How can a binder cover greasy side chains while also satisfying the charged groups around them? This site on a phosphoesterase from Eubacteriales poses that problem, with leucines, an isoleucine and aromatic rings lying among acidic and basic residues, mostly on loops. The binder is a nanobody, numbered sequentially along its chain, with three binding loops, CDR1 to CDR3.

Target sequence: MKLYYDFHIHSALSPCGDDDMTPNNIVNMSILKGLDAIAVTDHNNAANCEACVELGRRNGIIVVPGMEVQTKEEVHVLCLFKTIEKVKSFEAELYKHFEWIPNSEELLGRQLIFDENDELKGEEKRLLIHSVDLSIYALVELAHSHEGLAIPAHIERKAFSLIANLGFLPPDLKVDALELSKMTAHEKFTAKNPMYRNYRFISNSDAHYLHDISERENWLEVDEKNIESIFKTLGRSSKGGLK

Starting design: EVQLLESGGGLVQAGDSLRLSCAASGRSTRIYTDGWFRQAPGKEREFVAAIRVIGGKTYYADSVKGRFTISRDNAKNTVYLQMNSLKPEDTAIYYCAAQGLYGPYDVTDPEDYDYWGQGTQVTVSS

Folding the sequences together gives this model.
């Protein structure tokens, strides 16, 4: 069956995210767009995931906990987890490698944390939009050790991408899937880059504003509409990241 | 809306130094990268230098490396271009530019910059 998704949405926790990207607004817009599953993947932090997951449970939409990690090489990687407990254990280990730099709200914007009622719980004072001190290899291994997925984001973009910063996907990097930006057709990309033709591709919105949350157009073929089937579909084969 | 205002241009002799300034103002600046571009008469706008607000990583065109220094005062929301050992071929209109927090971040591509100043003339006589 087709599961319609958007696994790359930034909340108001990300300083680049609009302040209206609250847990309720994200979940309600995703339902309005007819999505079956979403992930709120803020930069290097999962603090708004708990509210979004609870709202997903209440409203009958799947919310996958996760974050968008920036590696030492300045590559963005989506890290998705089945539970809040798993993303929090991952975050705790990640933060051993994440330098504390104060956020400057006037220069960069606020980093807002909400509860499930869109009431402000606090602000993240640590600047989120910079690299953790982990290579992409170490990050992929860390995500997997917490039973998560590692999906390099917008790999064809000019910045913060695998191709821009590494030149190519190393064959021994055990990624679970690859994200292309929403404007890049998968077939056009693989025609120009045949070395990637056997990888699994997804497309997401990378939304920073409510109206940018994906329309009902990207889907996974799943056995059931649940988190287990999403992870089964996106999870690597035993042969290291190929279909 | 972010507004960029350049200052410090002028007429100098070859071998002299100049310091350009660019102040950013507006309700929410949300700037990720500041850049300097230049355009000589009859030529395309070309990349000169850039600096990231976070971490302070700098980028230079090969033609200015070792002579020009970009820096940023985050408290004043101002970027500077210190231009030393100026040559007649450095004569151009110098533009301040900025990239917002989200979008493509090719620091050398002027189409990846969201905000632009009006430019300041630098003339280096031989």
């Amino acid at each position: 069956m087709k599961l319609y998704y958007d696994f790359h949405i930034h909340s108001a926790l990300s300083p680049c995210g609009d302040d209206d990207m609250t847990p309720n607004n994200i979940v309600n817009m995703s339902i309005l767009k007819g999505l079956d599953a979403i992930a709120v993947t803020d930069h290097n932090n999962a603090a708004n995931c708990e509210a979004c997951v609870e709202l997903g449970r209440r409203n009958g939409i799947i919310v996958v906990p996760g974050m968008e990690v920036q590696t030492k090489e300045e590559v963005h990687v989506l890290c998705l987890f089945k539970t809040i407990e798993k993303v929090k254990s991952f975050e705790a280990e990640l933060y051993k490698h994440f330098e504390w730099i104060p956020n400057s709200e006037e220069l960069l914007g606020r980093q807002l944390i909400f509860d499930e009622n869109d009431e402000l719980k606090g602000e993240e004072k640590r600047l989120l939009i910079h690299s953790v001190d982990l290579s992409i290899y170490a990050l992929v291994e860390l995500a997997h050790s917490h039973e998560g997925l590692a999906i390099p984001a917008h790999i064809e973009r000019k910045a913060f991408s695998l191709i821009a910063n590494l030149g190519f996907l190393p064959p021994d990097l055990k990624v679970d899937a690859l994200e292309l930006s929403k404007m890049t057709a998968h077939e056009k990309f693989t025609a120009k880059n045949p070395m990637y033709r056997n990888y699994r591709f997804i497309s997401n919105s990378d939304a920073h504003y409510l109206h940018d949350i994906s329309e009902r157009e990207n889907w996974l073929e799943v056995d059931e509409k649940n988190i287990e089937s999403i992870f089964k579909t996106l999870g690597r084969s035993s042969k290291g990241g190929l279909k | 809306e972010v507004q960029l205002l350049e200052s410090g241009g002028g007429l100098v002799q070859a071998g002299d130094s100049l310091r350009l300034s660019c102040a950013a103002s507006g309700r929410s600046t949300r700037i990720y990268t500041d850049g300097w571009f230049r355009q000589a008469p009859g030529k395309e706008r070309e990349f000169v230098a850039a600096i990231r607000v976070i971490g302070g990583k700098t980028y230079y065109a090969d033609s200015v490396k070792g002579r020009f220094t970009i820096s940023r005062d985050n408290a004043k929301n101002t970027v500077y271009l210190q231009m030393n050992s100026l040559k007649p071929e450095d004569t151009a209109i110098y533009y301040c530019a900025a990239q917002g927090l989200y979008g493509p971040y090719d620091v050398t591509d002027p189409e990846d910059y969201d905000y632009w100043g009006q430019g300041t003339q630098v003339t280096v006589s031989s």

Every structure and outcome here comes from computation, and none has been measured. Each trial mutates the working design, the best binder so far, and is compared with it.

## Trial 1: Positions 30, 54 and 102

Q: Is the Arg30Asn, Ile54Tyr, Tyr102Ala variant predicted to be the better binder?

A: No, it is predicted to be worse. In the working design, Arg30 in CDR1 forms a salt bridge with target Asp19, Ile54 in CDR2 lies against target Leu108, Leu127 and Ile129, and Tyr102 in CDR3 meets target His208. The variant cannot be placed reliably, so its contacts are unknown, and it is set aside.

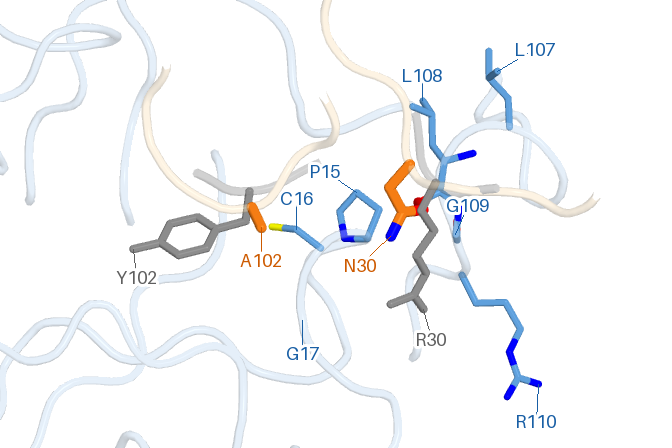
Arg30Asn and Tyr102Ala with target Pro15, Leu107 and Leu108, showing old side chains in gray, new ones in orange and target residues in blue. In every panel, a dashed line is a polar contact in that particular model; the description keeps to bonds found in a majority of the models.

## Trial 2: Positions 29, 30 and 102

Q: Is binding preserved with Thr29Met, Arg30Asp and Tyr102Lys?

A: No, predicted binding is reduced. Thr29 only grazes the target, but Asp30 reverses a charge that pairs with target Asp19, which could cause repulsion. Without a trustworthy model of the complex, that remains a guess. The working design stands.

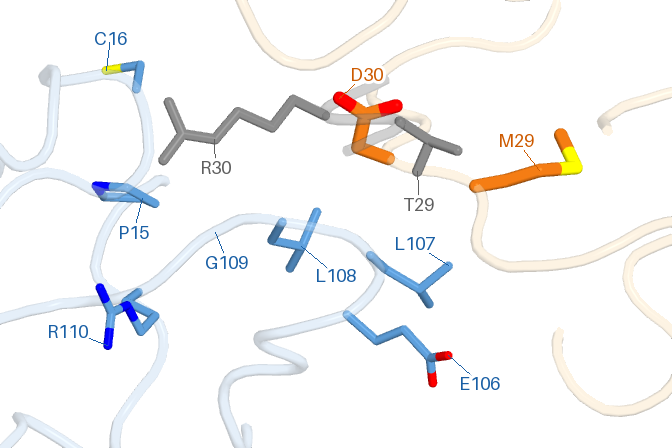
Arg30Asp and Thr29Met with target Pro15 and Glu106 to Arg110.

## Trial 3: Positions 32 and 105

Q: Do Tyr32Phe and Tyr105Glu make this a weaker binder?

A: No, a stronger one is predicted, and both are kept. Position 32 in CDR1 and position 105 in CDR3 rest against target Phe160 before and after, so the contacts do not explain the gain. An acid may suit the neighborhood of target Arg157 and Lys158, though Glu105 forms no salt bridge in this model.

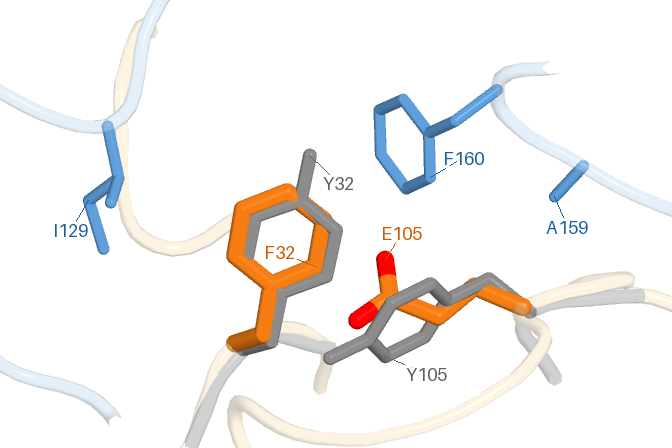
Tyr105Glu and Tyr32Phe with target Ile129, Ala159 and Phe160.

## Trial 4: Positions 30, 54 and 102

Q: With Arg30Lys, Ile54Val and Tyr102Asp, is binding tightened or loosened?

A: Tightened, according to the prediction, and all three carry forward. Lys30 gives up the bridge to target Asp19 but hydrogen-bonds to the backbone of target Pro15, leans on target Leu108 and retains the main-chain bond to target Leu107. Lysine's greasy stem and charged tip plausibly suit this mixed surface. Val54 keeps target Leu127 and Ile129 while losing Leu108, and Asp102 stays against target His208. No single mutation can be credited.

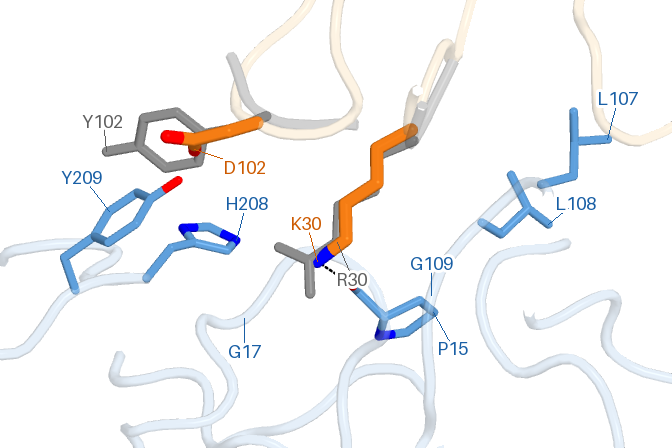
Arg30Lys and Tyr102Asp with target Pro15, Leu107, Leu108, His208 and Tyr209.

## Trial 5: Positions 53, 57, 101 and 112

Q: Is the Val53Leu, Lys57His, Leu101Thr, Asp112Ser variant predicted to bind better?

A: No, it is predicted to be far worse and is dropped. No dependable pose emerges, but much is at stake. Val53 touches target Leu107, Lys57 and Asp112 pair with target Glu74 and Lys158 respectively, and Leu101 nestles among target Pro15, Cys16, Leu108 and Ile129. Removing charges and shrinking a hydrophobic anchor could both hurt.

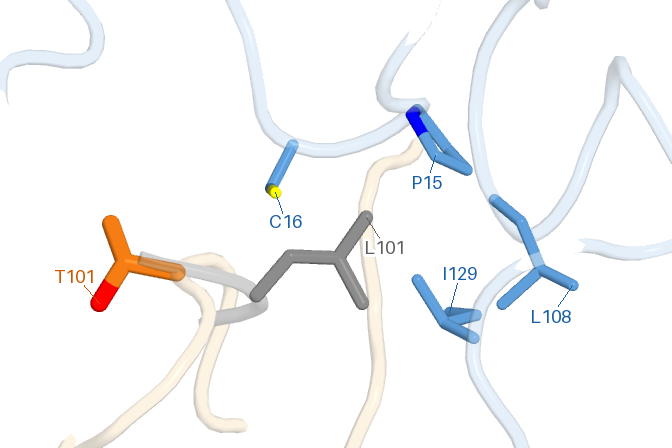
Leu101Thr with target Pro15, Cys16, Leu108 and Ile129.

## Trial 6: Positions 31, 53 and 101

Q: Does binding survive Ile31Tyr, Val53Asn and Leu101Val?

A: Predicted binding falls sharply, so none is kept. The variant's placement is uncertain. Tyr31 adds bulk where isoleucine skims target Leu107 and Leu108, Asn53 makes a greasy contact polar, and Val101 may be too short to fill leucine's place.

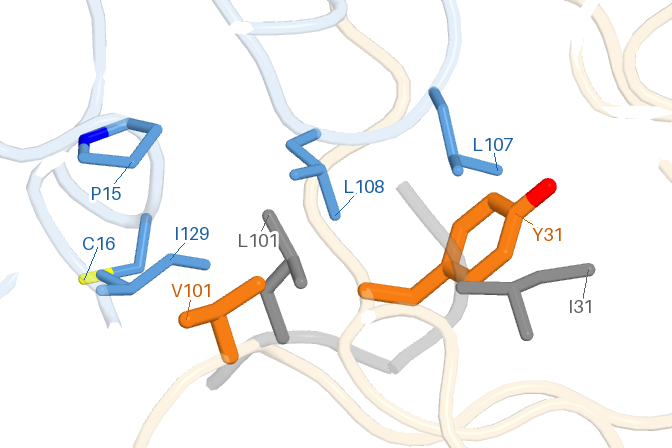
Leu101Val and Ile31Tyr with target Pro15, Cys16, Leu107, Leu108 and Ile129.

## Trial 7: Positions 28 and 103 to 105

Q: Do Ser28Thr, Gly103Asn, Pro104Met and Glu105Asp weaken the binder?

A: Yes, it is predicted to be weaker and is set aside. In the working design, Glu105 now forms a salt bridge with target Arg157. The shorter Asp105 instead bonds to the backbone of target Lys158. Met104 gains contact with target Phe160 and Arg157, Thr28 remains peripheral, and Asn103 finds no lasting partner. The lost bridge may matter, as may glycine's lost flexibility.

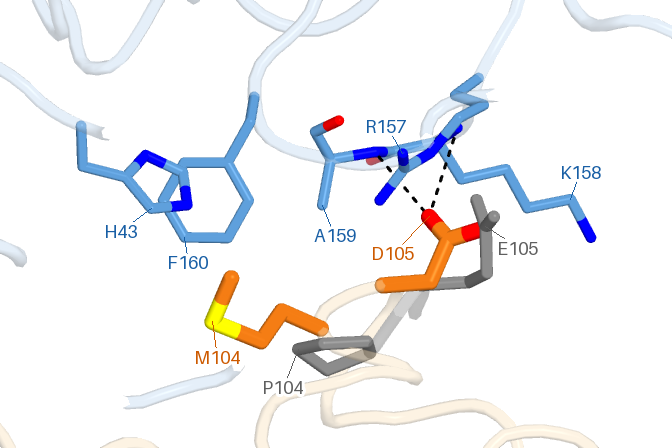
Glu105Asp and Pro104Met with target Arg157 to Phe160.

## Trial 8: Position 33

Q: Does Thr33Ala tighten or loosen binding?

A: The prediction is tighter binding, and Ala33 stays. Neither residue consistently touches the target, so the effect is probably indirect, perhaps through how CDR1 settles. Elsewhere, Lys30 gains a hydrogen bond to the backbone of target Gly17, while Val54 slips off target Ile129.

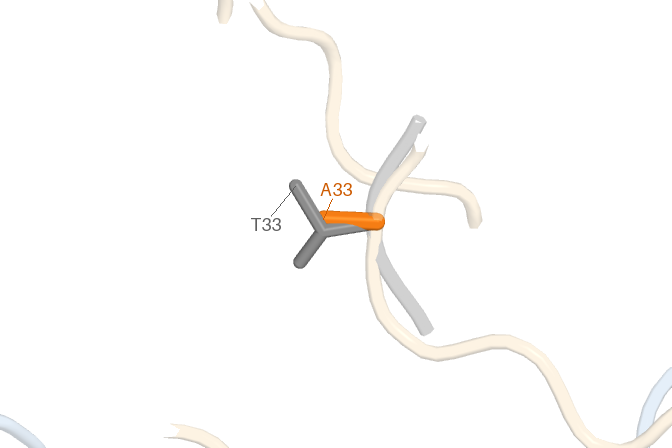
Thr33Ala, with no target residue close enough to be drawn.

## Trial 9: Positions 28, 29, 55 and 104

Q: Is the Ser28Thr, Thr29Ser, Gly55Asp, Pro104Met variant predicted to be the better binder?

A: Yes, it is predicted to be better and becomes the working design. The contacts offer little explanation. Met104 lies against target Phe160, as proline does, Ser29 remains marginal, and Val54 regains target Ile129. Meanwhile, Thr28 loses serine's hydrogen bonds to the target backbone, and Asp55 brings a like charge near target Glu74. A favored group can include individually unhelpful mutations.

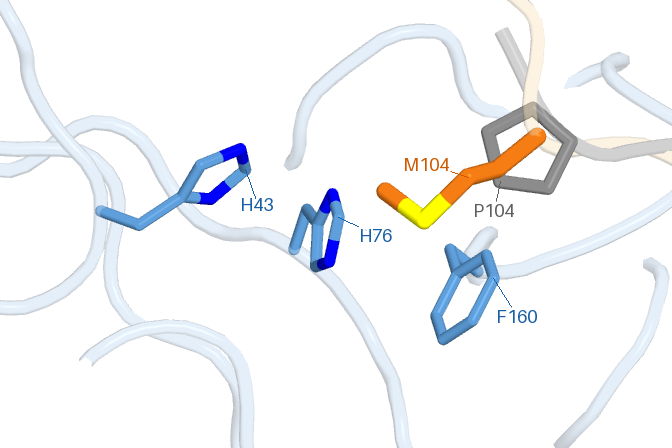
Pro104Met with target His43, His76 and Phe160.

## Trial 10: Positions 31 and 105

Q: Is binding preserved with Ile31Phe and Glu105Arg?

A: No, the model expects it to fall, and both are discarded. Phe31 is as peripheral as isoleucine. Glu105 pairs with target Arg157 and bonds to the backbone of target Lys158, whereas Arg105 merely brushes target Ala159, plausibly repelled by that basic stretch. Hydrogen bonds from Lys30 to target Leu107 and from Asp102 to target Tyr209 also disappear.

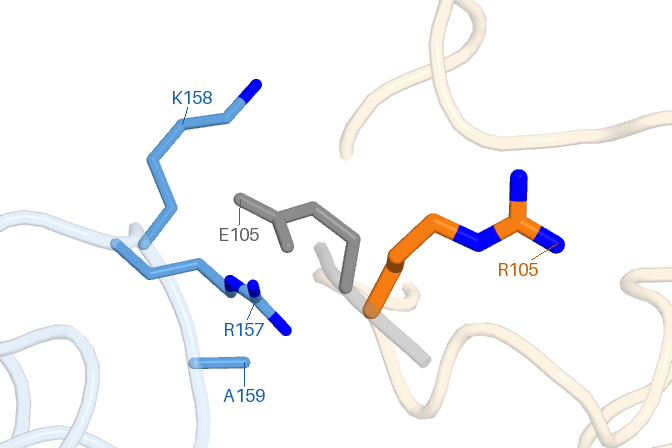
Glu105Arg with target Arg157, Lys158 and Ala159.

## Trial 11: Positions 101, 104 and 105

Q: Do Leu101Tyr, Met104Leu and Glu105Phe make a weaker binder?

A: Yes, a much weaker one is predicted, and it is dropped. Tyr101 keeps target Cys16 and reaches His208 but abandons Pro15, Leu108 and Ile129. Leu104 moves from target Phe160 toward Arg157 and Met183, and Phe105 cannot form a salt bridge. Asp102 loses its partners and approaches the like-charged target Asp212. The bulky rings may force CDR3 into a poorer position.

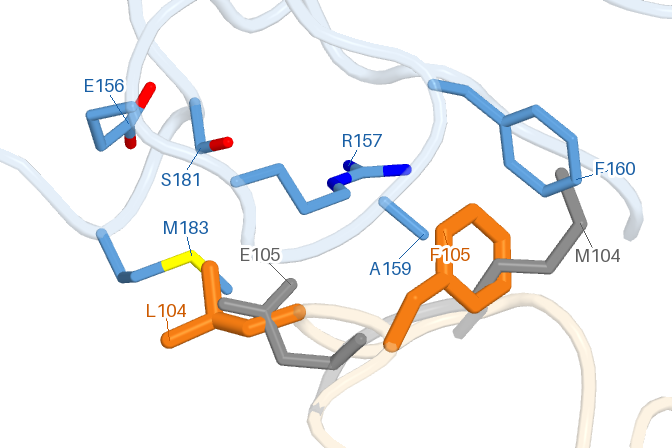
Met104Leu and Glu105Phe with target Arg157, Phe160 and Met183, the old binder overlaid on the new pose.

## Trial 12: Positions 29, 102 and 105

Q: With Ser29Asp, Asp102Ser and Glu105Asp, is binding tightened or loosened?

A: Seemingly neither: the prediction is about level, so the working design stays. Asp105 holds the bridge to target Arg157 here, unlike in trial 7, so the shorter acid can reach. Ser102 keeps target His208 but loses Tyr209. Asp29 gains a main-chain bond to target Gly109 as Lys30 loses its own to target Leu107, and these changes may offset one another.

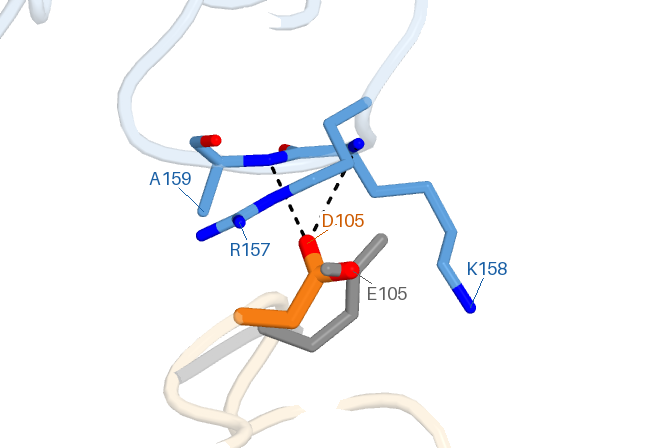
Glu105Asp with target Arg157, Lys158 and Ala159.

## Trial 13: Positions 101 and 105

Q: Is the Leu101His, Glu105Gly variant predicted to bind better?

A: No, it is predicted to be comparable and is not adopted. Gly105 forfeits the salt bridge, and His101 leaves the hydrophobic patch for target Tyr209. However, Phe32 shifts from target Phe160 onto Pro15, Cys16 and Leu108. This suggests that another side chain can take over leucine's job of covering the patch.

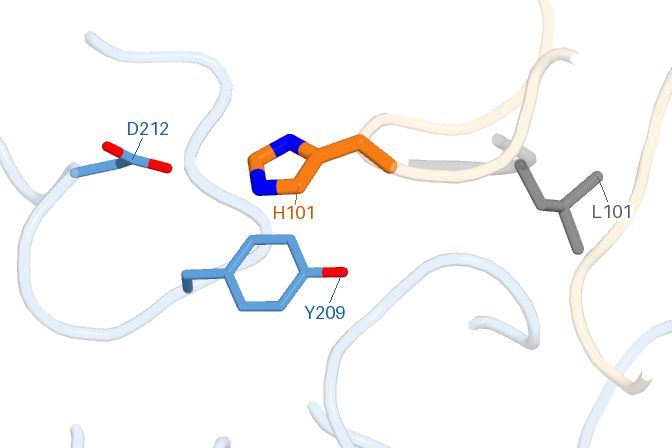
Leu101His with target Tyr209 and Asp212, the old binder overlaid on the new pose.

## Trial 14: Positions 28, 32, 104 and 109

Q: Is binding maintained with Thr28Ala, Phe32Tyr, Met104Thr and Asp109Glu?

A: No, a large loss is predicted, and the working design stands. Ala28 remains marginal and Tyr32 still meets target Phe160. The short Thr104 loses that ring, and Glu109 loses the salt bridge to target Lys158 despite keeping its charge. Those losses are plausible causes, alongside Asp102's broken bond to target Tyr209.

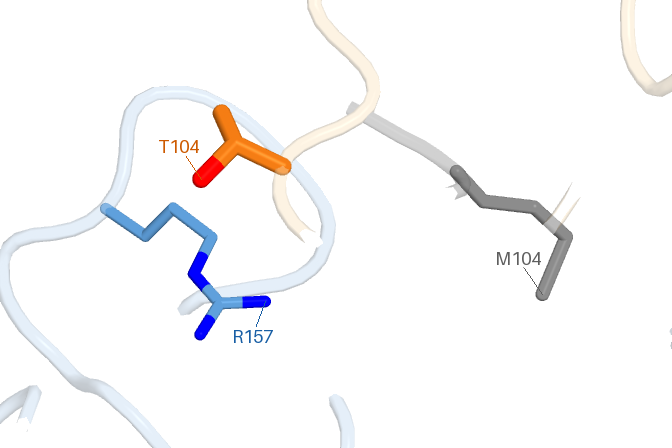
Met104Thr with target Arg157, the old binder overlaid on the new pose.

## Trial 15: Positions 55 and 101

Q: Do Asp55Glu and Leu101Phe weaken the binder?

A: Yes, considerably in the prediction, so neither is kept. Glu55 still sits near the like-charged target Glu74. Phe101 retains target Cys16, Leu108 and Ile129 but loses Pro15, and Asp102 lets go of target His208 and Tyr209. The ring may displace its neighbor, a cost that a new bridge from Lys57 to target Glu74 apparently cannot cover.

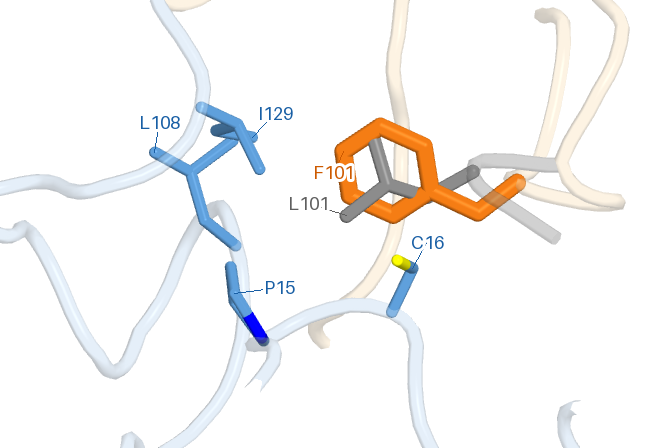
Leu101Phe with target Pro15, Cys16, Leu108 and Ile129.

## Trial 16: Positions 52 and 101

Q: Do Arg52Pro and Leu101Phe tighten or loosen binding?

A: They are predicted to loosen it greatly and are discarded. The complex cannot be modelled with confidence. Proline cannot replace Arg52's salt bridge to target Glu74 and may distort CDR2, while Phe101 may again crowd its patch.

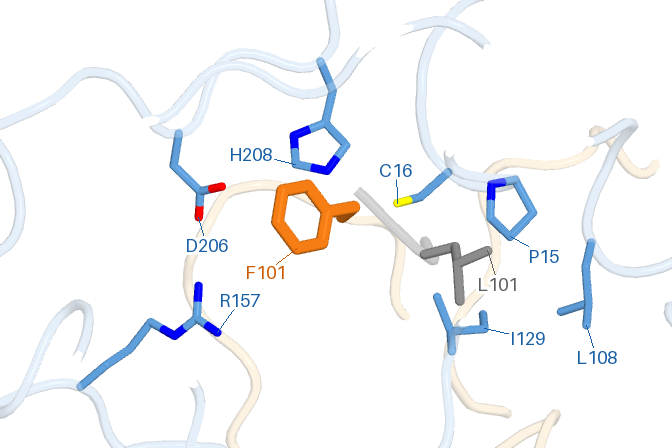
Leu101Phe with target Pro15, Cys16, Leu108, Ile129 and His208.

## What the predictions favor

The best design is that of trial 9, which also carries the mutations from trials 3, 4 and 8. It is predicted to bind far better than the start, with a confidently modelled interface.

Final design: EVQLLESGGGLVQAGDSLRLSCAASGRTSKIFADGWFRQAPGKEREFVAAIRVVDGKTYYADSVKGRFTISRDNAKNTVYLQMNSLKPEDTAIYYCAAQGLDGMEDVTDPEDYDYWGQGTQVTVSS

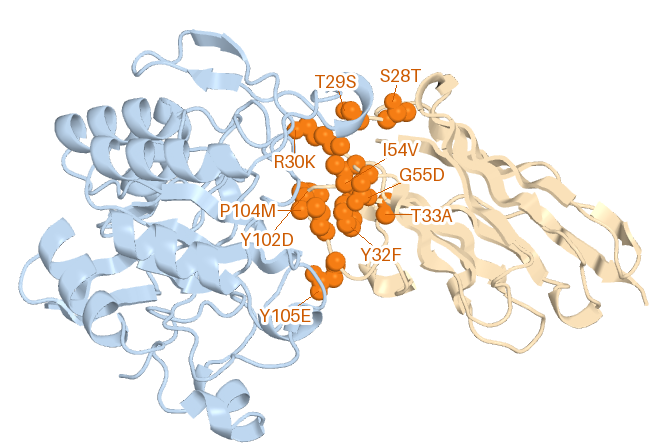
The final complex, with the target pale blue, the binder pale orange and side chains that differ from the start as orange spheres.

The predictions favor hydrophobic cover for target Pro15, Cys16, Leu108 and Ile129, supplied by binder Leu101. Around it, Val53 and Val54 meet target Leu107, Leu127 and Ile129, while Phe32 and Met104 flank target Phe160. They favor positive residues at 30 and 52, with lysine bonding to the target backbone and arginine pairing with target Glu74. CDR3 offers acids: Glu105 for target Arg157, Asp109 and Asp112 for target Lys158, and Asp102 beside target His208 and Tyr209. A small alanine at 33 is the only individually isolated gain.

The remaining preferences are inferred from grouped mutations, but they advise against uncharged or acidic replacements at 30, a positive charge at 105, disturbing the bridges to target Lys158, and shrinking or enlarging Leu101 unless another side chain covers its patch.